Engineer: The target is the bacterial Death on curing protein: MSEPRWLTRLMIDTIHAELIAEHGGAHSLREGGDQLVGSALDRPRNRLAYVPDADIASLTAALLFGLVKNHGYVDGNKRVGFASAATFLLLNGRLLTASEVEAYDAVIAITQDRLTEDGLTGWLRQHTTG

The starting design is an antibody Fv: VH: QVQLQESGPGLVAPSQSLSITCTVSGFSLTSYVINWVRQPPGKGLEWLGMIDSDDRTYYNSALKSRLSISKDNSKSQVFLKMNSLHTDDTARYYCARNADGFMAYWGQGTTLTVSS VL: DIVLTQSPASLSASVGETVTITCRASGNVQFALAWYQQKQGKSPQLLVYYISILADGVPSRFSGSGSGTQYSLKINSLQPDDFGSYYCQHLYTLPLTFGGGTKLEIK

How does it sit?

Analyst: The structures are predictions, and every effect on binding is computed from them rather than measured. Numbering is sequential along each chain. The first light-chain loop lies against helices carrying target M11 to E22 and A83 to T87, with light-chain Y50 alongside on target L90 and L91. The third light-chain loop reaches from target F82 to E100, its L94 pairing backbones with target A98. The heavy chain meets target L90, L95, T97 and the C-terminal stretch.

Engineer: What happens with heavy-chain Y58→L and light-chain G27→H?

Analyst: The tyrosine rests on target T97, and the glycine grazes target E22. The pair is computed to be strongly unfavorable, so the starting design stays. No reliable pose emerges, leaving no contacts to show which swap is responsible.

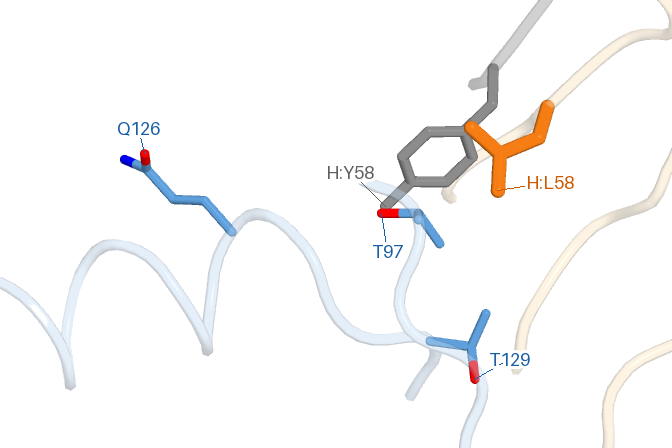
Heavy-chain Y58→L near target T97, Q126 and T129, with the old side chain gray, the new one orange and target residues blue. Here and below, any dashes link polar atoms that lie close in one sampled model; the description keeps to bonds found in a majority of the models.

Engineer: And light-chain A32→Y?

Analyst: The alanine just reaches target L90. This swap is computed to be strongly unfavorable and is dropped. The complex cannot be placed with confidence; perhaps a ring is too large for the space a methyl group occupies.

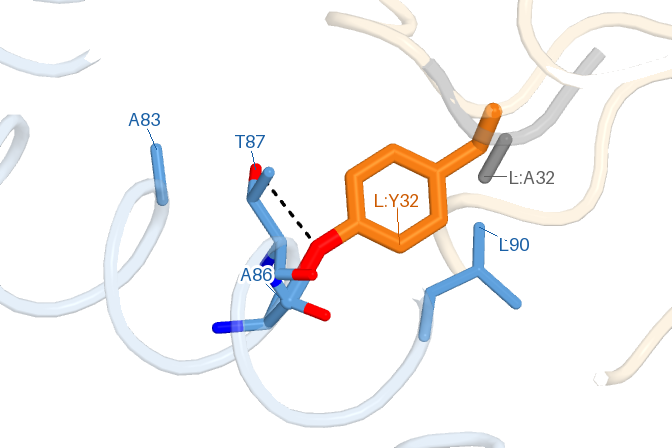
Light-chain A32→Y beside target A83, A86, T87 and L90.

Engineer: What about heavy-chain Y58→F with light-chain N28→H?

Analyst: The tyrosine sits on target T97, while the asparagine touches target L19 and hydrogen-bonds through its backbone to target E22. The variant is computed to be favorable and becomes the incumbent, the design that subsequent swaps build on. Phenylalanine keeps the T97 contact, histidine spreads across target E18, L19 and E22, and light-chain Y50 gains a hydrogen bond to the target L91 backbone. Broader coverage of the helix may help, though neither swap is isolated.

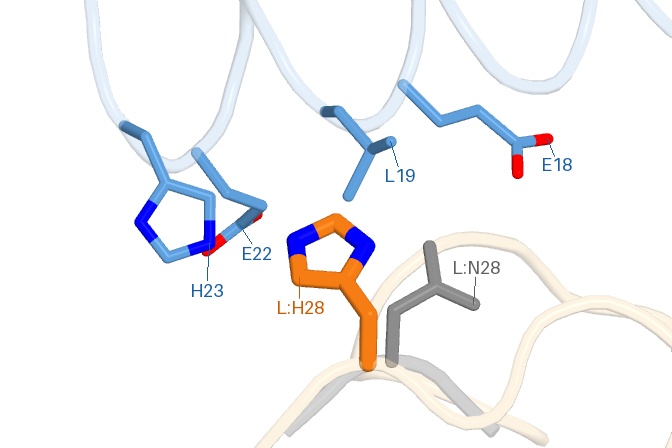
Light-chain N28→H beside target E18, L19, E22 and H23.

Engineer: How does light-chain Q30→S fare?

Analyst: In the incumbent, the glutamine leans on target A83. Shortening it is computed to be favorable, and serine is carried forward. Serine hydrogen-bonds to target T87, while light-chain H28 trades packing for hydrogen bonds with target E18 and E22. A small hydroxyl side chain probably suits the threonine and lets the loop settle.

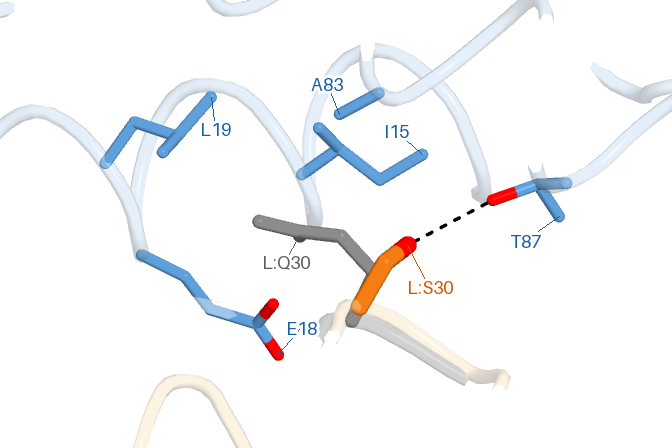
Light-chain Q30→S among target I15, E18, L19, A83 and T87.

Engineer: Suppose heavy-chain R56→Y comes with light-chain S30→N.

Analyst: The arginine hydrogen-bonds to the backbone of target R125 and T128, and the serine to target T87. Replacing both is computed to be strongly unfavorable, so the incumbent holds. Tyrosine finds no lasting contact, asparagine only brushes the target, and light-chain H28 loses its hydrogen bonds. Losing polar anchors on both chains is the likely cost.

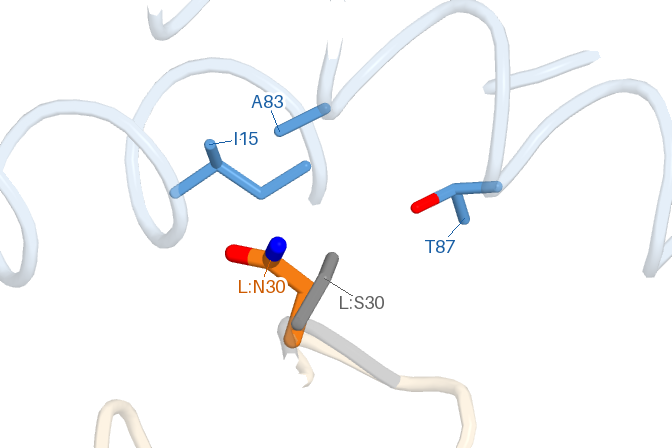
Light-chain S30→N beside target I15, A83 and T87.

Engineer: What of light-chain G27→R and T93→V?

Analyst: The glycine skims target E22, and the threonine lies against target F82, S99 and E100. Together the swaps are computed to be favorable, and both join the incumbent. Arginine forms a salt bridge with target E100, which loses its bond to the light-chain D1 backbone. Valine keeps contact with target F82 and E100. The charge pairing, a nonpolar neighbor for the target's ring, or both could account for the gain.

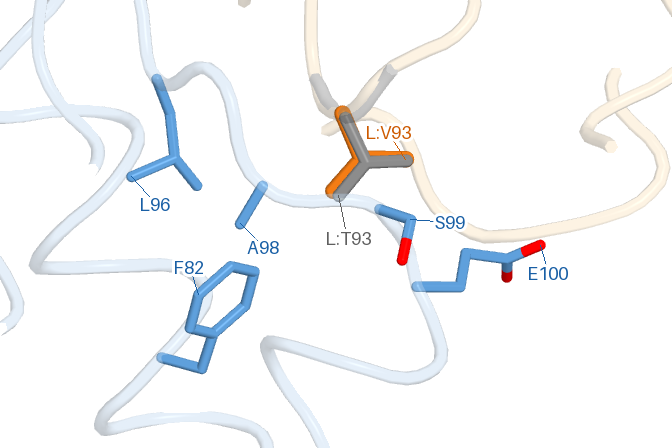
Light-chain T93→V among target F82, L96, A98, S99 and E100.

Engineer: And heavy-chain F102→Y?

Analyst: The phenylalanine presses on target L90. Adding the hydroxyl is computed to be favorable, making this the incumbent. The ring stays on that leucine, light-chain Y50 picks up target M11, and heavy-chain M50 eases off target L95. No hydrogen bond from the new hydroxyl to the target appears, so the contacts do not clearly explain the gain.

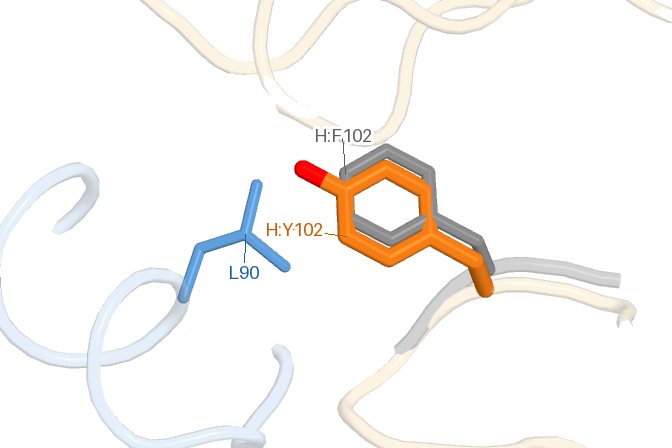
Heavy-chain F102→Y beside target L90.

Engineer: What does light-chain F31→L do?

Analyst: That ring spans target M11, I15 and T87. Leucine is computed to be unfavorable, so phenylalanine stays. Of those contacts only T87 survives, and light-chain Y50 also loses target M11. The smaller side chain seems unable to cover this largely nonpolar patch across the helices.

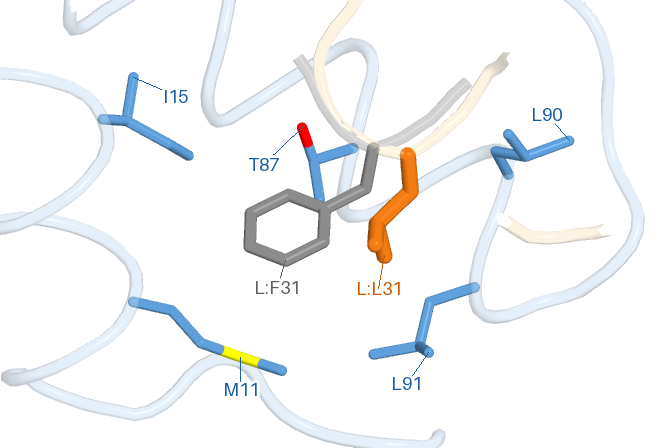
Light-chain F31→L among target M11, I15, T87, L90 and L91.

Engineer: How about light-chain Y92→R?

Analyst: The tyrosine covers target F82, A83 and A86. This variant is computed to be strongly unfavorable and is set aside. Arginine merely grazes the alanines, and the hydrogen bonds from light-chain S30 to target T87 and light-chain H28 to target E18 disappear. A flexible, charged side chain probably fits this nonpolar face poorly and disturbs the neighboring loop.

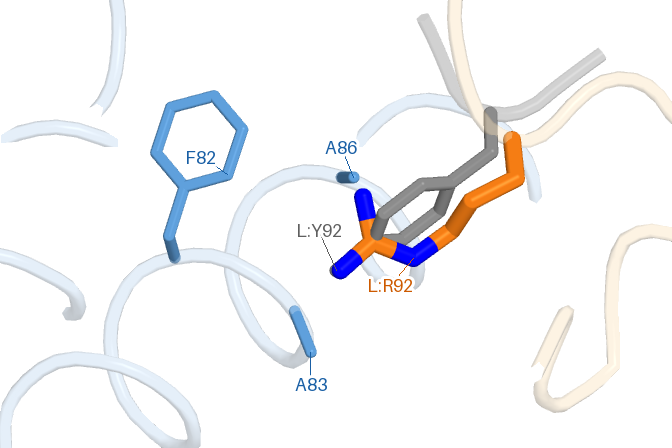
Light-chain Y92→R beside target F82, A83 and A86.

Engineer: And heavy-chain R56→K with light-chain Y92→V?

Analyst: The arginine now bonds to the backbone of target R125, Q126 and T128, and the tyrosine covers the same nonpolar face. The combination is computed to be strongly unfavorable, and neither swap is kept. Lysine misses target Q126, while valine holds target F82 but leaves A83 and A86. Both substitutes seem to do only part of the job, and their costs cannot be separated.

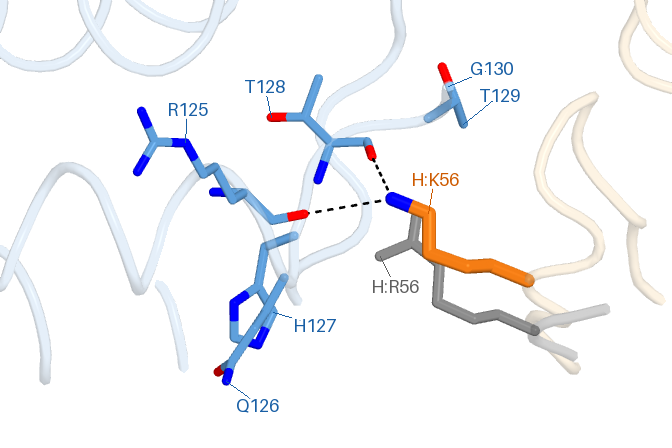
Heavy-chain R56→K alongside target R125 through G130.

Engineer: What comes of heavy-chain D100→Y and G101→M?

Analyst: Both original residues lightly touch target L90 and G93, and the glycine also skims target L95. Enlarging them is computed to be strongly unfavorable, leaving the incumbent in place. Tyrosine settles on target G93, and methionine on target R94, L95 and T129. However, light-chain L91 loses target L95, and light-chain L94 loses its backbone pairing with target A98. The added bulk may dislodge contacts worth more than those it makes.

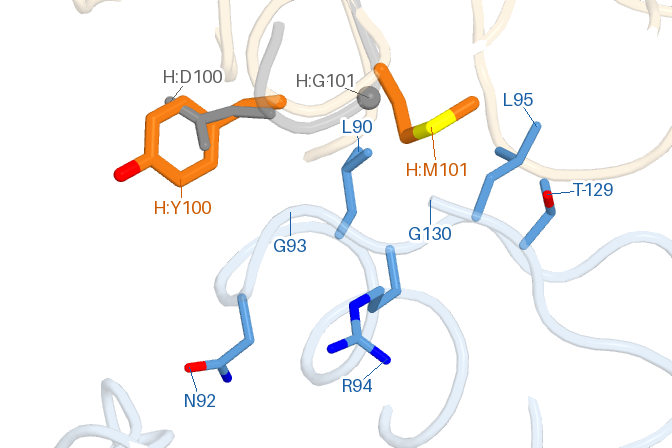
Heavy-chain G101→M and D100→Y near target L90, G93, R94, L95 and T129.

Engineer: What about heavy-chain G101→A with light-chain R27→K?

Analyst: The glycine brushes target L90, G93 and L95, and the arginine pairs with target E100. The result is computed to be roughly neutral, so the incumbent remains. Lysine preserves the salt bridge, and alanine still makes only glancing contact. Apparently these conservative swaps are tolerated, although opposing effects could cancel.

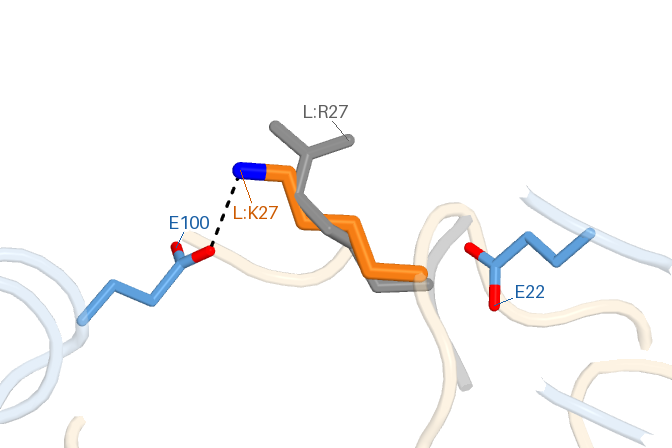
Light-chain R27→K near target E22 and E100.

Engineer: And light-chain R27→N with S30→I?

Analyst: The old residues supply the salt bridge to target E100 and the hydrogen bond to target T87. This pair is computed to be unfavorable and is not retained. Asparagine offers the glutamate only a hydrogen bond. Isoleucine nestles against target I15, L19 and A83, while light-chain H28 loses target E18. The extra packing presumably fails to repay the lost polar interactions.

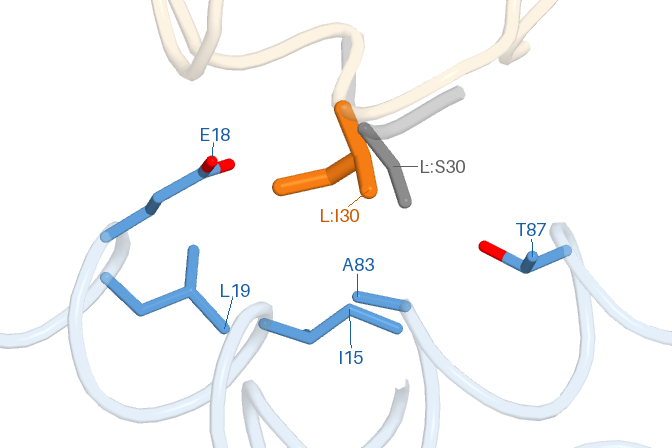
Light-chain S30→I among target I15, E18, L19, A83 and T87.

Engineer: How do heavy-chain M50→Q and D100→N fare?

Analyst: The methionine just reaches target T97 and T129, and the aspartate target L90 and G93. The variant is computed to be strongly unfavorable and is discarded. Both replacements remain marginal contacts, heavy-chain V33 gains target T129, and light-chain Y50 loses a bond to the target T87 backbone. That bond also vanishes in the neutral variant, so the contacts leave this large drop unexplained.

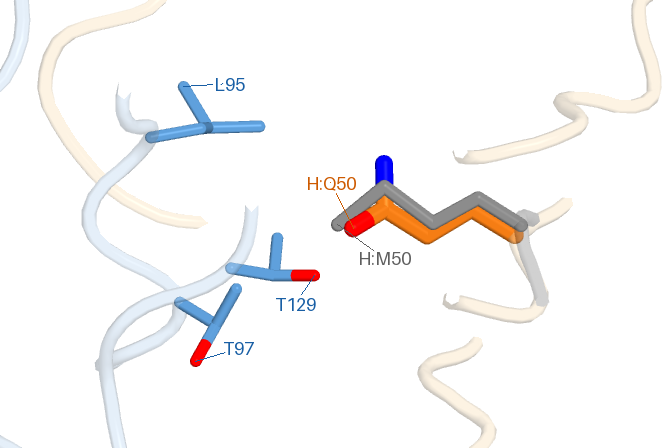
Heavy-chain M50→Q near target L95, T97 and T129.

Engineer: What happens with light-chain H28→N and S30→G?

Analyst: The histidine engages target E18, L19 and E22, and the serine bonds to target T87. Changing both is computed to be unfavorable, so the incumbent stands. Asparagine keeps target L19 and E22 but not E18, and glycine has no hydroxyl to offer the threonine. Either missing hydrogen bond could contribute.

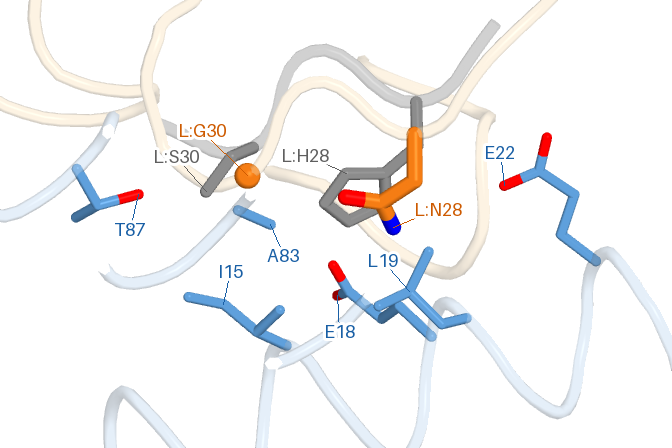
Light-chain H28→N and S30→G among target I15, E18, L19, E22, A83 and T87.

Engineer: And heavy-chain V33→Y with light-chain Y50→I?

Analyst: The valine touches target G130. The light-chain tyrosine covers target M11, L90 and L91 and bonds to the target T87 backbone. These swaps are computed to be unfavorable together, and both are dropped. The new heavy-chain ring adds target L95 and T129, but isoleucine retains only target L91. That loss plausibly outweighs the added packing.

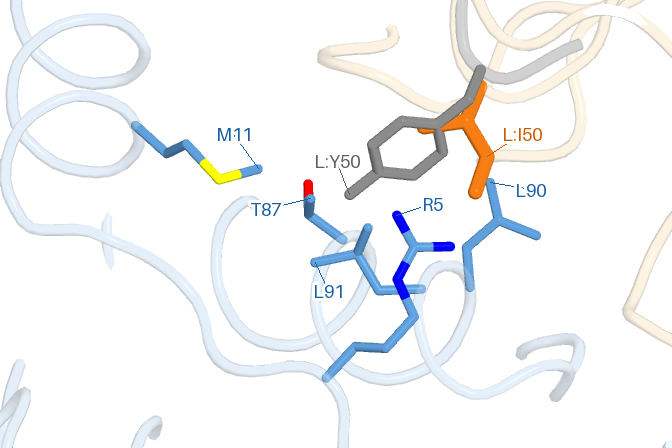
Light-chain Y50→I near target R5, M11, T87, L90 and L91.

Engineer: Which design comes out best overall?

Analyst: The incumbent, carrying heavy-chain Y58→F and F102→Y with light-chain G27→R, N28→H, Q30→S and T93→V. Against the start, it is computed to be strongly favorable, and its interface is predicted with confidence.

Its sequence is: VH: QVQLQESGPGLVAPSQSLSITCTVSGFSLTSYVINWVRQPPGKGLEWLGMIDSDDRTFYNSALKSRLSISKDNSKSQVFLKMNSLHTDDTARYYCARNADGYMAYWGQGTTLTVSS VL: DIVLTQSPASLSASVGETVTITCRASRHVSFALAWYQQKQGKSPQLLVYYISILADGVPSRFSGSGSGTQYSLKINSLQPDDFGSYYCQHLYVLPLTFGGGTKLEIK

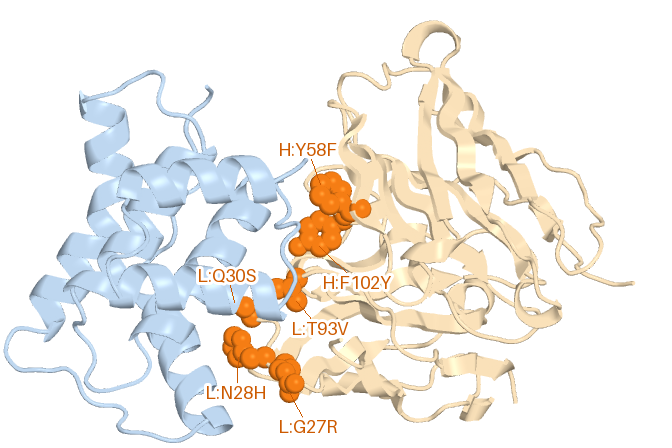
The whole final complex, with the target pale blue, the binder pale orange and side chains that differ from the start as orange spheres.

Engineer: So what does this target want from a binder?

Analyst: The predictions favor aromatic rings on its nonpolar helical surfaces: light-chain F31 on target M11 and I15, light-chain Y50 on target M11, L90 and L91, and light-chain Y92 on target F82, A83 and A86. Heavy-chain Y102 and F58 add rings against target L90 and T97, respectively.

Around these, they favor well-matched polar partners. Light-chain 30 prefers serine for target T87, light-chain 28 histidine for target E18, and light-chain 27 arginine or lysine for target E100. Heavy-chain R56 holds the target's C-terminal backbone. Of these polar preferences, only the serine rests on a single swap.

They argue against shrinking the rings, putting arginine at light-chain 92, or adding a large side chain at light-chain 32. They also disfavor enlarging heavy-chain 100 and 101 together, or making heavy-chain 50 and 100 both amides. Extra packing is not expected to help binding when it costs the polar anchors or the backbone pairing between light-chain L94 and target A98.